Q: How does an antibody hold a surface that is greasy in one place and charged in another? The target here is a carbohydrate-binding protein from Gammaproteobacteria. Its site combines valine-rich strands, which favor nonpolar contact, with a helix carrying glutamate, glutamine and threonine, which need polar partners. The binder is an antibody Fv, and residue numbers simply run in order along each chain.

Target sequence: MSVLLGAIELPGDLRWADEFAWGPVASQVEVACNGALWVEESAQLAGRPITLESGTDAYGHWAVVSRQTVEALWTLASAPLAAPLVLVLEDGRTFNVRFRHGDGAALEATPIVHIAPHVAGDLYHITIRLLQV

Starting VH and VL: VH: DVQLQESGPSLVKPSQTLSLTCSVTGDSISRGYWSWIRKFPGNRLEYMGYVTNTGYADYNPSLKSRISITRDTSKNQYYLDLNSVTTEDTATYYCANISLFYWGQGTLVTVSA VL: DIVLTQSPATLSVTPGNSVSLSCRASQSIHDFLHWYQQKSHESPRLLIKYASTLMSGIPSRFRGRGRGTRFRLSINSVETEDFGMYFCQQALFQLPTFGGGTKLEIK

Here is the predicted structure of the unmutated complex.
Amino acid sequence: MSVLLGAIELPGDLRWADEFAWGPVASQVEVACNGALWVEESAQLAGRPITLESGTDAYGHWAVVSRQTVEALWTLASAPLAAPLVLVLEDGRTFNVRFRHGDGAALEATPIVHIAPHVAGDLYHITIRLLQV
Amino acid sequence: DVQLQESGPSLVKPSQTLSLTCSVTGDSISRGYWSWIRKFPGNRLEYMGYVTNTGYADYNPSLKSRISITRDTSKNQYYLDLNSVTTEDTATYYCANISLFYWGQGTLVTVSA
Amino acid sequence: DIVLTQSPATLSVTPGNSVSLSCRASQSIHDFLHWYQQKSHESPRLLIKYASTLMSGIPSRFRGRGRGTRFRLSINSVETEDFGMYFCQQALFQLPTFGGGTKLEIK
Repeated sequence: MSVLLGAIELPGDLRWADEFAWGPVASQVEVACNGALWVEESAQLAGRPITLESGTDAYGHWAVVSRQTVEALWTLASAPLAAPLVLVLEDGRTFNVRFRHGDGAALEATPIVHIAPHVAGDLYHITIRLLQV
Repeated sequence: DVQLQESGPSLVKPSQTLSLTCSVTGDSISRGYWSWIRKFPGNRLEYMGYVTNTGYADYNPSLKSRISITRDTSKNQYYLDLNSVTTEDTATYYCANISLFYWGQGTLVTVSA
Repeated sequence: DIVLTQSPATLSVTPGNSVSLSCRASQSIHDFLHWYQQKSHESPRLLIKYASTLMSGIPSRFRGRGRGTRFRLSINSVETEDFGMYFCQQALFQLPTFGGGTKLEIK
């Protein structure tokens, strides 16, 4: 199964690096002057980060993409105020997302090997930073 | 096999609201962009907007002030409401999911007094 | 907005001859372009997805090519069933947009 970001097909083995690193409950705890605890909590309804990345292990590189795919991703990530995209994960979970800017580049792509000149089939490691909306 | 079918009135008076329903069979409204597209008499196609499985919608800027696209996942249907129609809204209206390449048969809606 | 400009607007051809239809995008859409055929009173029929991938059931006389901003649809040896409207559609940017169409008609 593959991952879909809008019309762009991505490897299904991309890792959701921050799947369980986000706090779905906002909590504020205060200690009153009398020593009592005050706790307020609410559900966070949007703004969940979705960071997808490729990697390397003992058996090689996984979830790498072609230079053509990187260029398409770059084109979308470079469009300010673009409409949200539908992200479909390999297991069918579906999110409305935007590229996430501000805590790193929305797209990072590094080639697997040093190659010159660059061609459309060159393979890259990627990190895609998205934000659920 | 996935089928999309439009239903609704074929004649609407100016200034009224055009309301159409798309019934989807063979797939659930849980993936992709569930869209309305119209073809004008001069054979120009216009993408009107979409709704997603979460209810998020986005619309063509030219229609944004008067269009609403919604869905009911329990009925596996999605809907078009186009307010304040004029004769320029006369067109064949299609429901479609063009990311999955599904199209309905189309329904001609004429706006006239 | 991505503007797709199709040319020519009308193309008259005798069956058996070959034709080529053009679609130009206002900015690069890589290969995220689809070609549709639409005959009178029918829904659009997808011919070619992603610039060059021929859909199942579409005759091999149809051929798509292009990348970036310039795309072409070729029909070798036009048959009478091929007459109708042809539209290109970009799929990279939201919202999708369509070209103005090319009418293929009998000479």

How does the starting design divide the work?

A: VH covers the strands. In its first loop, the Y33 side chain hydrogen-bonds to the backbone of target V86 and packs against that valine. In its second loop, T52 and Y56 add contacts around V86, P84 and N96, N53 packs on T94, and T54 hydrogen-bonds to N96. VL covers the helix: H30 and R67 engage E71, while F32, L92 and F93 supply nonpolar surface near I8, A72, T75 and L76. Every structure and every binding outcome discussed here is computed from a modelled interface, not measured. This design is the first reference.

Q: Take VL L92, in the third light-chain loop, packed on target I8, T75 and L76. What does the swap L to F at position 92 do?

A: The candidate ranks lower, so the reference stays. Leucine fills a nonpolar spot between strand and helix. The model gives no dependable placement for the phenylalanine, but its larger, flat ring may fit less well there than leucine's compact side chain.

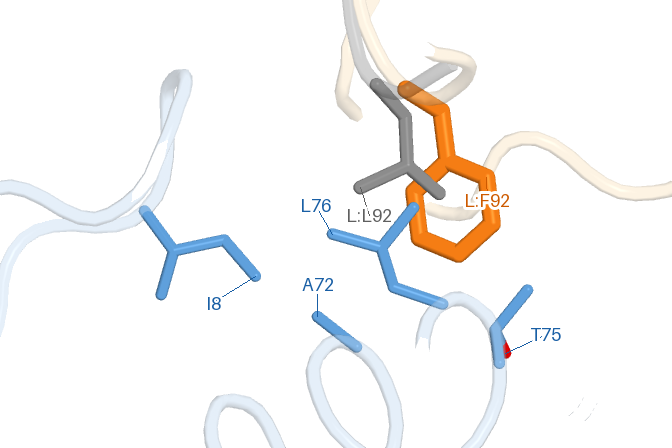
VL L92F, laid onto the earlier design's pose, with the old side chain in gray, the new one in orange and target residues I8, A72, T75 and L76 in blue. Only one of the repeated predictions is pictured each time, with dashes for its possible hydrogen bonds; the text follows the consensus of the predictions, so the two can differ.

Q: The next candidate has four swaps: in VH, G to S at position 32, Y to D at position 33 and N to A at position 53; in VL, F to Y at position 93. How does it fare?

A: It is predicted to bind more weakly, and the reference is unchanged. Before the swaps, VH Y33 both packs on V86 and bonds to its backbone, VH N53 packs on T94, and VL F93 packs on T75 and L76; VH G32 only grazes V86. None of the new side chains is placed reliably. A charged aspartate beside a valine is a plausible liability, though the four effects can't be separated.

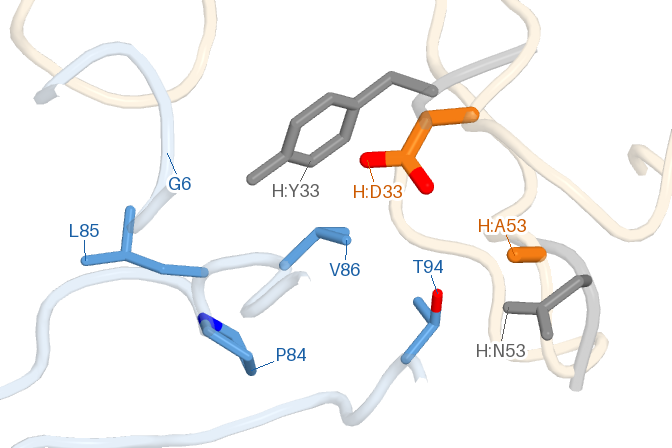
VH Y33D and N53A, laid onto the earlier design's pose, near target G6, P84, L85, V86 and T94.

Q: Suppose position 33 stays nonpolar instead. This candidate combines VH S to A at position 30, Y to L at position 33 and Y to S at position 56 with VL A to L at position 91. Does that work?

A: These swaps together are predicted to diminish binding, and the reference holds. Leucine could still offer V86 a nonpolar surface, but it can't replace the tyrosine side chain's hydrogen bond. Serine at VH 56 is also much smaller than the tyrosine that packs on P84 and N96. Either loss could contribute. VH S30 and VL A91 have only slight contacts to begin with, with T94 and A7, and the candidate's own contacts remain unclear.

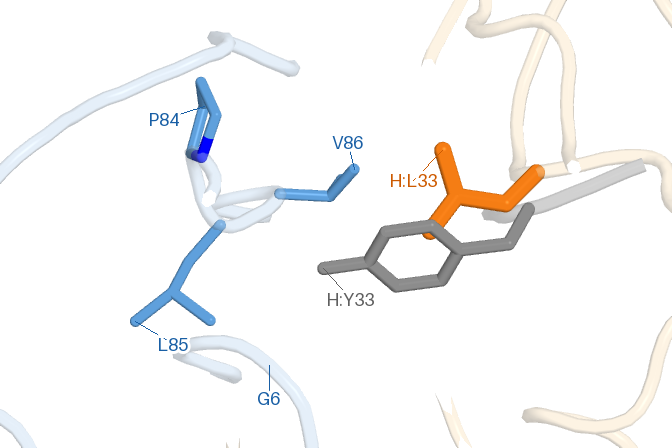
VH Y33L, laid onto the earlier design's pose, near target G6, P84, L85 and V86.

Q: VH I98 sits in the third heavy-chain loop without a steady target contact. What if it goes from I to F at position 98, alongside VL F to H at position 93?

A: This candidate ranks below the reference, which is kept. VL F93 has nonpolar contacts with T75 and L76, and histidine is more polar, so some of that packing may be lost. The larger aromatic at VH 98 has no clearly predicted contact here, with Y33 still in place. The pair doesn't reveal which swap matters more.

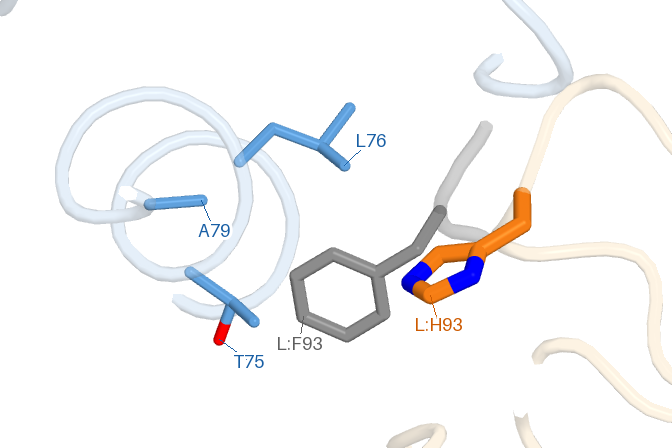
VL F93H near target T75, L76 and A79.

Q: Now a more polar set: VH Y to L at position 33 and T to D at position 54, with VL F to K at position 32 and F to D at position 93. What is the prediction?

A: Weaker binding than the reference, which therefore remains. VL F32 begins in a nonpolar setting, packed on A7, I8 and A72, while F93 meets T75 and L76. Lysine and aspartate put charge in those places, a likely mismatch. VH T54 also starts with a hydrogen bond to N96, and Y33 with its V86 contacts. The new arrangement is too uncertain to show what replaces them.

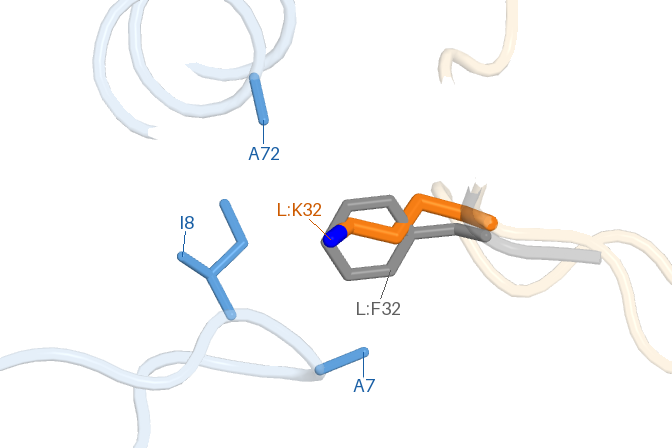
VL F32K, laid onto the earlier design's pose, near target A7, I8 and A72.

Q: And VH Y to L at position 33 and Y to L at position 56, together with VL L to E at position 92 and F to R at position 93?

A: The combination is predicted to diminish binding; the reference doesn't move. On the VH side, two tyrosines that touch V86, P84 and N96 become aliphatic. On the VL side, two nonpolar residues over T75 and L76 become charged, and L92 also gives up its place on I8. Burying those charges against nonpolar neighbors is a reasonable suspect, but no single swap is isolated, and the new contacts are unresolved.

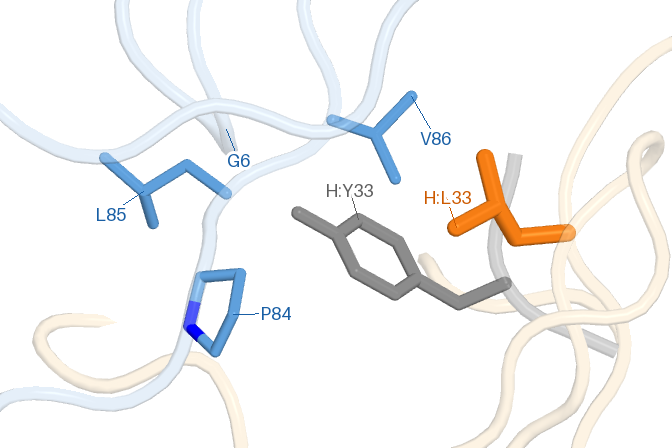
VH Y33L, laid onto the earlier design's pose, near target G6, P84, L85 and V86.

Q: A smaller combination: VH Y to D at position 56 with VL F to P at position 32. Where does it rank?

A: Lower than the reference, so neither swap is carried forward. VH Y56 packs on P84 and N96 from the second heavy-chain loop; VL F32 packs on A7, I8 and A72 from the first light-chain loop. Aspartate and proline both lack the broad aromatic surface they replace, which may cost packing on both sides. Their actual placement is not settled by the model.

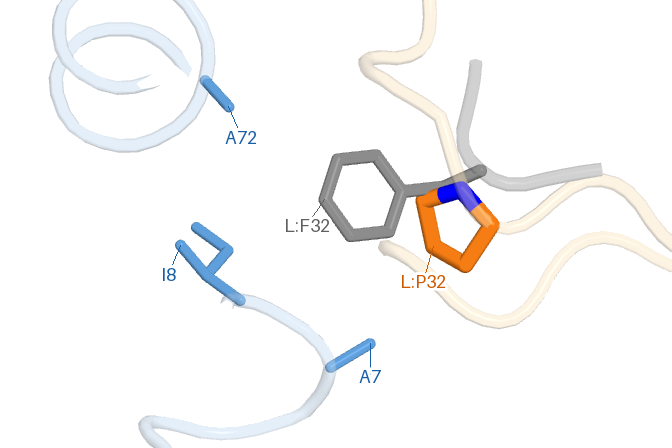
VL F32P, laid onto the earlier design's pose, near target A7, I8 and A72.

Q: What if VH goes from Y to A at position 33 and from I to F at position 98 together?

A: This pair is predicted to boost binding and becomes the reference. A33 loses both Y33 contacts with V86, while F98 gains packing on L4, G6 and V86. An inference that fits is that the small alanine leaves room for the aromatic ring to cover this nonpolar patch. The whole pose shifts: VH R31 now packs on G92, the G32 backbone bonds to T94, and VH Y50 packs on V86. In exchange, VH T54 loses its bond to N96, and VL R67 its salt bridge with E71. The gain belongs to the pair, not to either swap alone.

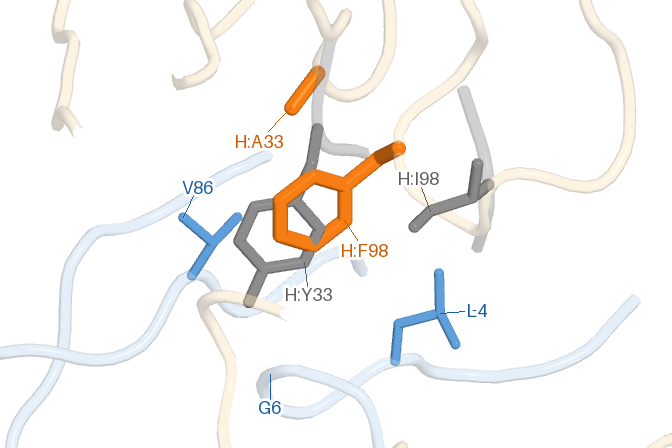
VH Y33A and I98F, with the old binder laid onto the new pose, near target L4, G6 and V86.

Q: In this new reference, VL Q94 packs on G6, L85 and V86, and its side chain bonds to the backbone of P84 and V86. What about Q to R at position 94?

A: The candidate ranks far lower, and the reference stays. Glutamine is polar but neutral, able to bond to the strand while lying against nonpolar residues. Arginine is longer and charged, which probably suits this spot poorly. Its position can't be predicted with confidence, so which contacts survive is unknown.

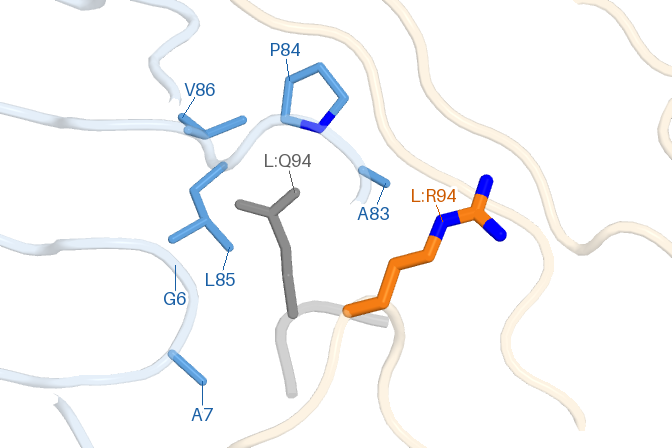
VL Q94R, laid onto the earlier design's pose, near target G6, A7, A83, P84, L85 and V86.

Q: VL F32 now rests on I8, T69 and A72. Would a larger aromatic help, going from F to W at position 32?

A: It is predicted to bind more weakly, so F32 is retained. W32 keeps I8 and A72 and exchanges T69 for Q68, so local contact isn't simply lost. The pose moves, however: VH R31 leaves G92, the G32 backbone loses T94, and VH Y50 leaves V86, while VH T54 and Y56 pick up contacts with G92, V86 and T94. The bulkier ring may be what forces this rearrangement.

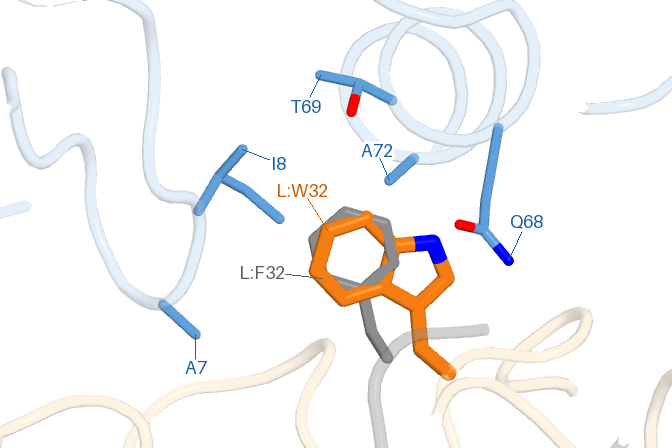
VL F32W near target A7, I8, Q68, T69 and A72.

Q: Two swaps in the third light-chain loop: VL A to Y at position 91 and Q to W at position 94. Does added aromatic surface pay off?

A: No, the candidate ranks lower and the reference stands. Y91 does pack on G6 and A7, where A91 only grazes A7, but W94 loses all of Q94's steady contacts, including its backbone bonds. VL D31 also loses its contacts with Q68. The loss of a polar partner for the strand may outweigh the extra packing, although the two swaps aren't tested apart here.

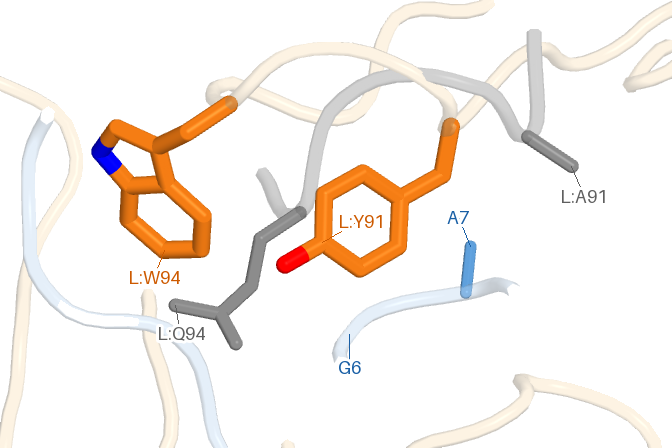
VL Q94W and A91Y, with the old binder laid onto the new pose, near target G6 and A7.

Q: Then keep Q94 and change only its neighbor, VL A to W at position 91?

A: That is predicted to bind far more weakly; A91 remains in the reference. Alanine sits lightly against A7, and tryptophan is much larger, so crowding is a likely explanation. The model doesn't provide a trustworthy position for the new ring.

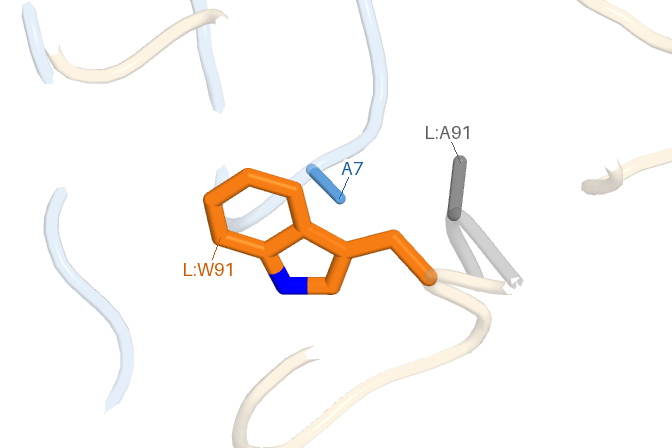
VL A91W, laid onto the earlier design's pose, near target A7.

Q: VH Y50, at the start of the second heavy-chain loop, packs on V86. What happens with Y to L at position 50?

A: Predicted binding is boosted by a large margin, and L50 enters the reference. Leucine itself touches V86 only lightly, so the benefit doesn't come from a stronger direct contact. Its smaller side chain may let neighbors settle closer: VH Y56 gains V86, F98 gains V88, and the G32 backbone bonds to the backbone of G92 instead of to T94. VL Q94 loses its bond to P84 but keeps the one to V86.

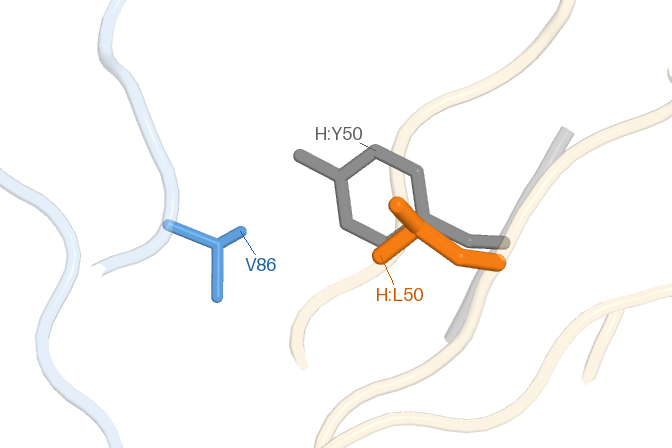
VH Y50L near target V86.

Q: Consider VH F to S at position 101 with VL F to H at position 93. Is either aromatic needed?

A: The pair ranks level with the reference, which is left as it is. VH F101 has only a glancing contact with E9, and S101 has none. VL F93 packs on L76 in this pose, while H93 merely brushes L76 and A7. With so little contact at stake, a near-neutral result is understandable, though opposing effects could also cancel.

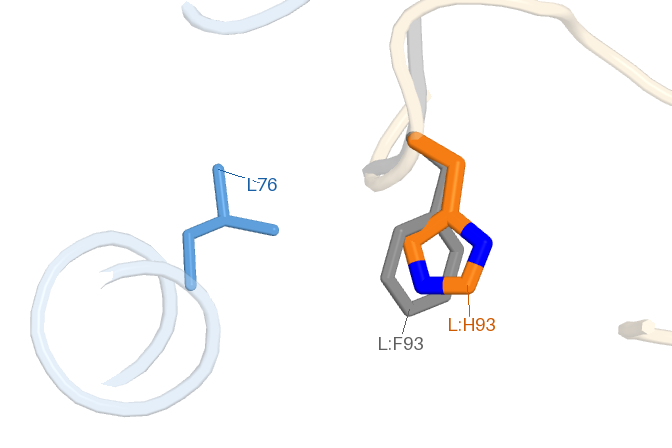
VL F93H near target L76.

Q: VH F98 now covers L4, G6, V86 and V88. Can another nonpolar residue do that job, going from F to M at position 98?

A: The prediction says no: the candidate ranks far lower, and F98 stays. Methionine is nonpolar but lacks an aromatic ring, so the ring's broad surface appears to matter here. No reliable contacts are available for M98 to show what remains.

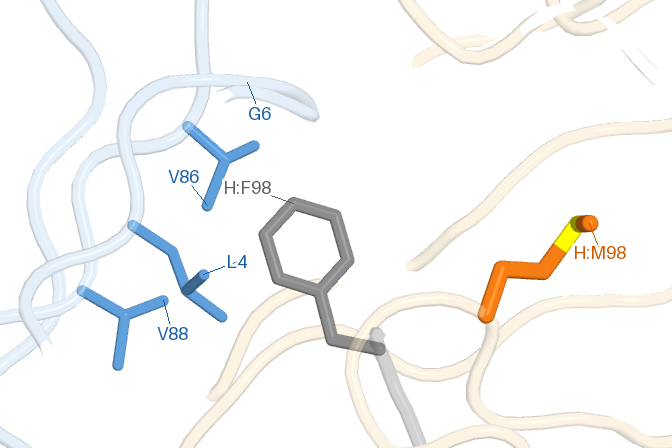
VH F98M near target L4, G6, V86 and V88.

Q: A four-swap candidate next: VH S to N at position 99, and VL F to I at position 32, F to H at position 93 and P to A at position 96. What does it do?

A: It is predicted to bind more tightly and replaces the reference, with all four swaps carried forward. Direct contact hardly explains this. I32 keeps A72 but gives up I8 and T69, H93 loses the packing on L76, N99 touches L4 as lightly as serine did, and position 96 has no steady contact before or after. VL R67 gains packing on Q68. The improvement can't be assigned to any one swap.

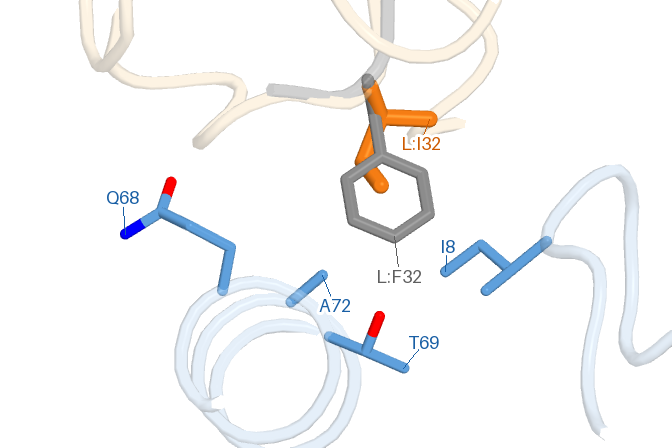
VL F32I near target I8, Q68, T69 and A72.

Q: What about four VH swaps: A to D at position 33, F to G at position 98, N to G at position 99 and F to A at position 101?

A: This candidate ranks far below the reference, which is unchanged. Glycine at position 98 removes the side chain that packs on L4, G6, V86 and V88, a likely major cost. D33 also brings charge near a nonpolar strand. N99 and F101 start with only slight contacts, to L4 and E9. The resulting pose is uncertain, so the damage can't be divided among the four.

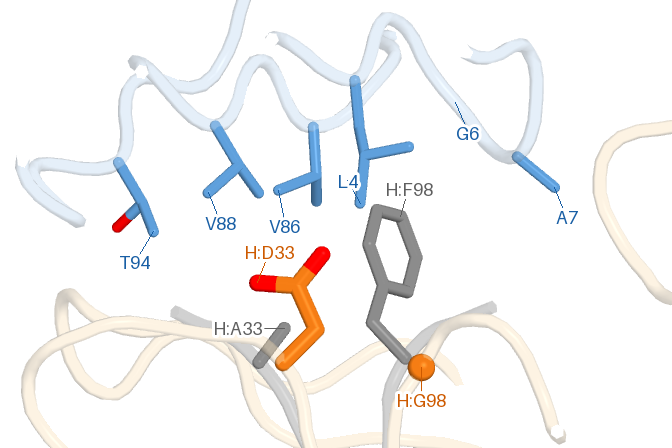
VH F98G and A33D, laid onto the earlier design's pose, near target L4, G6, A7, V86, V88 and T94.

Q: Which design is the overall best, then?

A: The reference just kept, predicted to bind far more tightly than the start. It carries VH Y33A, Y50L, I98F and S99N, with VL F32I, F93H and P96A.

Final VH and VL: VH: DVQLQESGPSLVKPSQTLSLTCSVTGDSISRGAWSWIRKFPGNRLEYMGLVTNTGYADYNPSLKSRISITRDTSKNQYYLDLNSVTTEDTATYYCANFNLFYWGQGTLVTVSA VL: DIVLTQSPATLSVTPGNSVSLSCRASQSIHDILHWYQQKSHESPRLLIKYASTLMSGIPSRFRGRGRGTRFRLSINSVETEDFGMYFCQQALHQLATFGGGTKLEIK

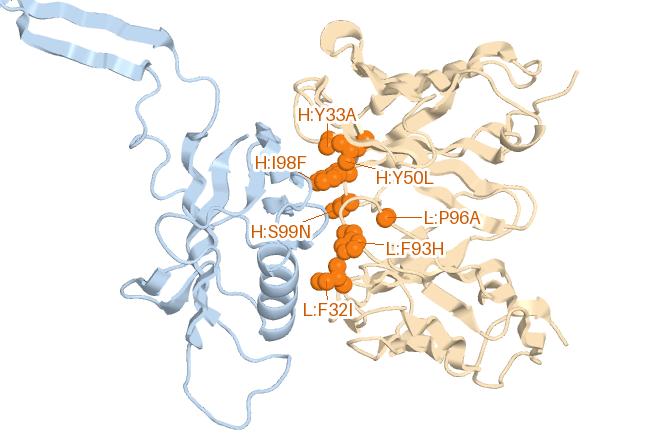
The whole final complex, with the target in pale blue, the binder in pale orange and the side chains that differ from the start as orange spheres.

Q: What does this target want from a binder?

A: On the strands, the predictions favor an aromatic at VH 98, with F98 covering L4, G6, V86 and V88. They support it alongside a small A33; F98 with Y33 and VL H93 ranks lower. At VH 50, compact, nonpolar leucine is strongly favored over tyrosine. VH Y56 packs on V86 and N96, and its replacements by S, L or D appear only in weaker combinations, so keeping it is prudent rather than proven.

VL 94 calls for a neutral polar side chain: Q94 packs on the strand and bonds to the V86 backbone. Arginine there is strongly disfavored, and tryptophan fares poorly alongside A91Y. VL 91 should stay small, since tryptophan alone is heavily penalized. VL L92 is better left as leucine than changed to phenylalanine.

At the helix, VL 32 tolerates isoleucine in a successful combination, while tryptophan alone is unfavorable. VL 93 can accept histidine in the later designs, though its separate effect is unknown. Polar partners suit the polar parts of the site: VL H30 bonds to E71 and T75, the D31 backbone bonds to Q68, K49 forms a salt bridge with E9, and the VL Y50 side chain bonds to the backbone of A7 and E9. None of these four is tested by a swap, so keeping them is a cautious choice. Overall, the predictions favor a snug nonpolar fit over the valines and polar groups where the target can answer them, and they warn against bulk or charge forced into the tight spots between.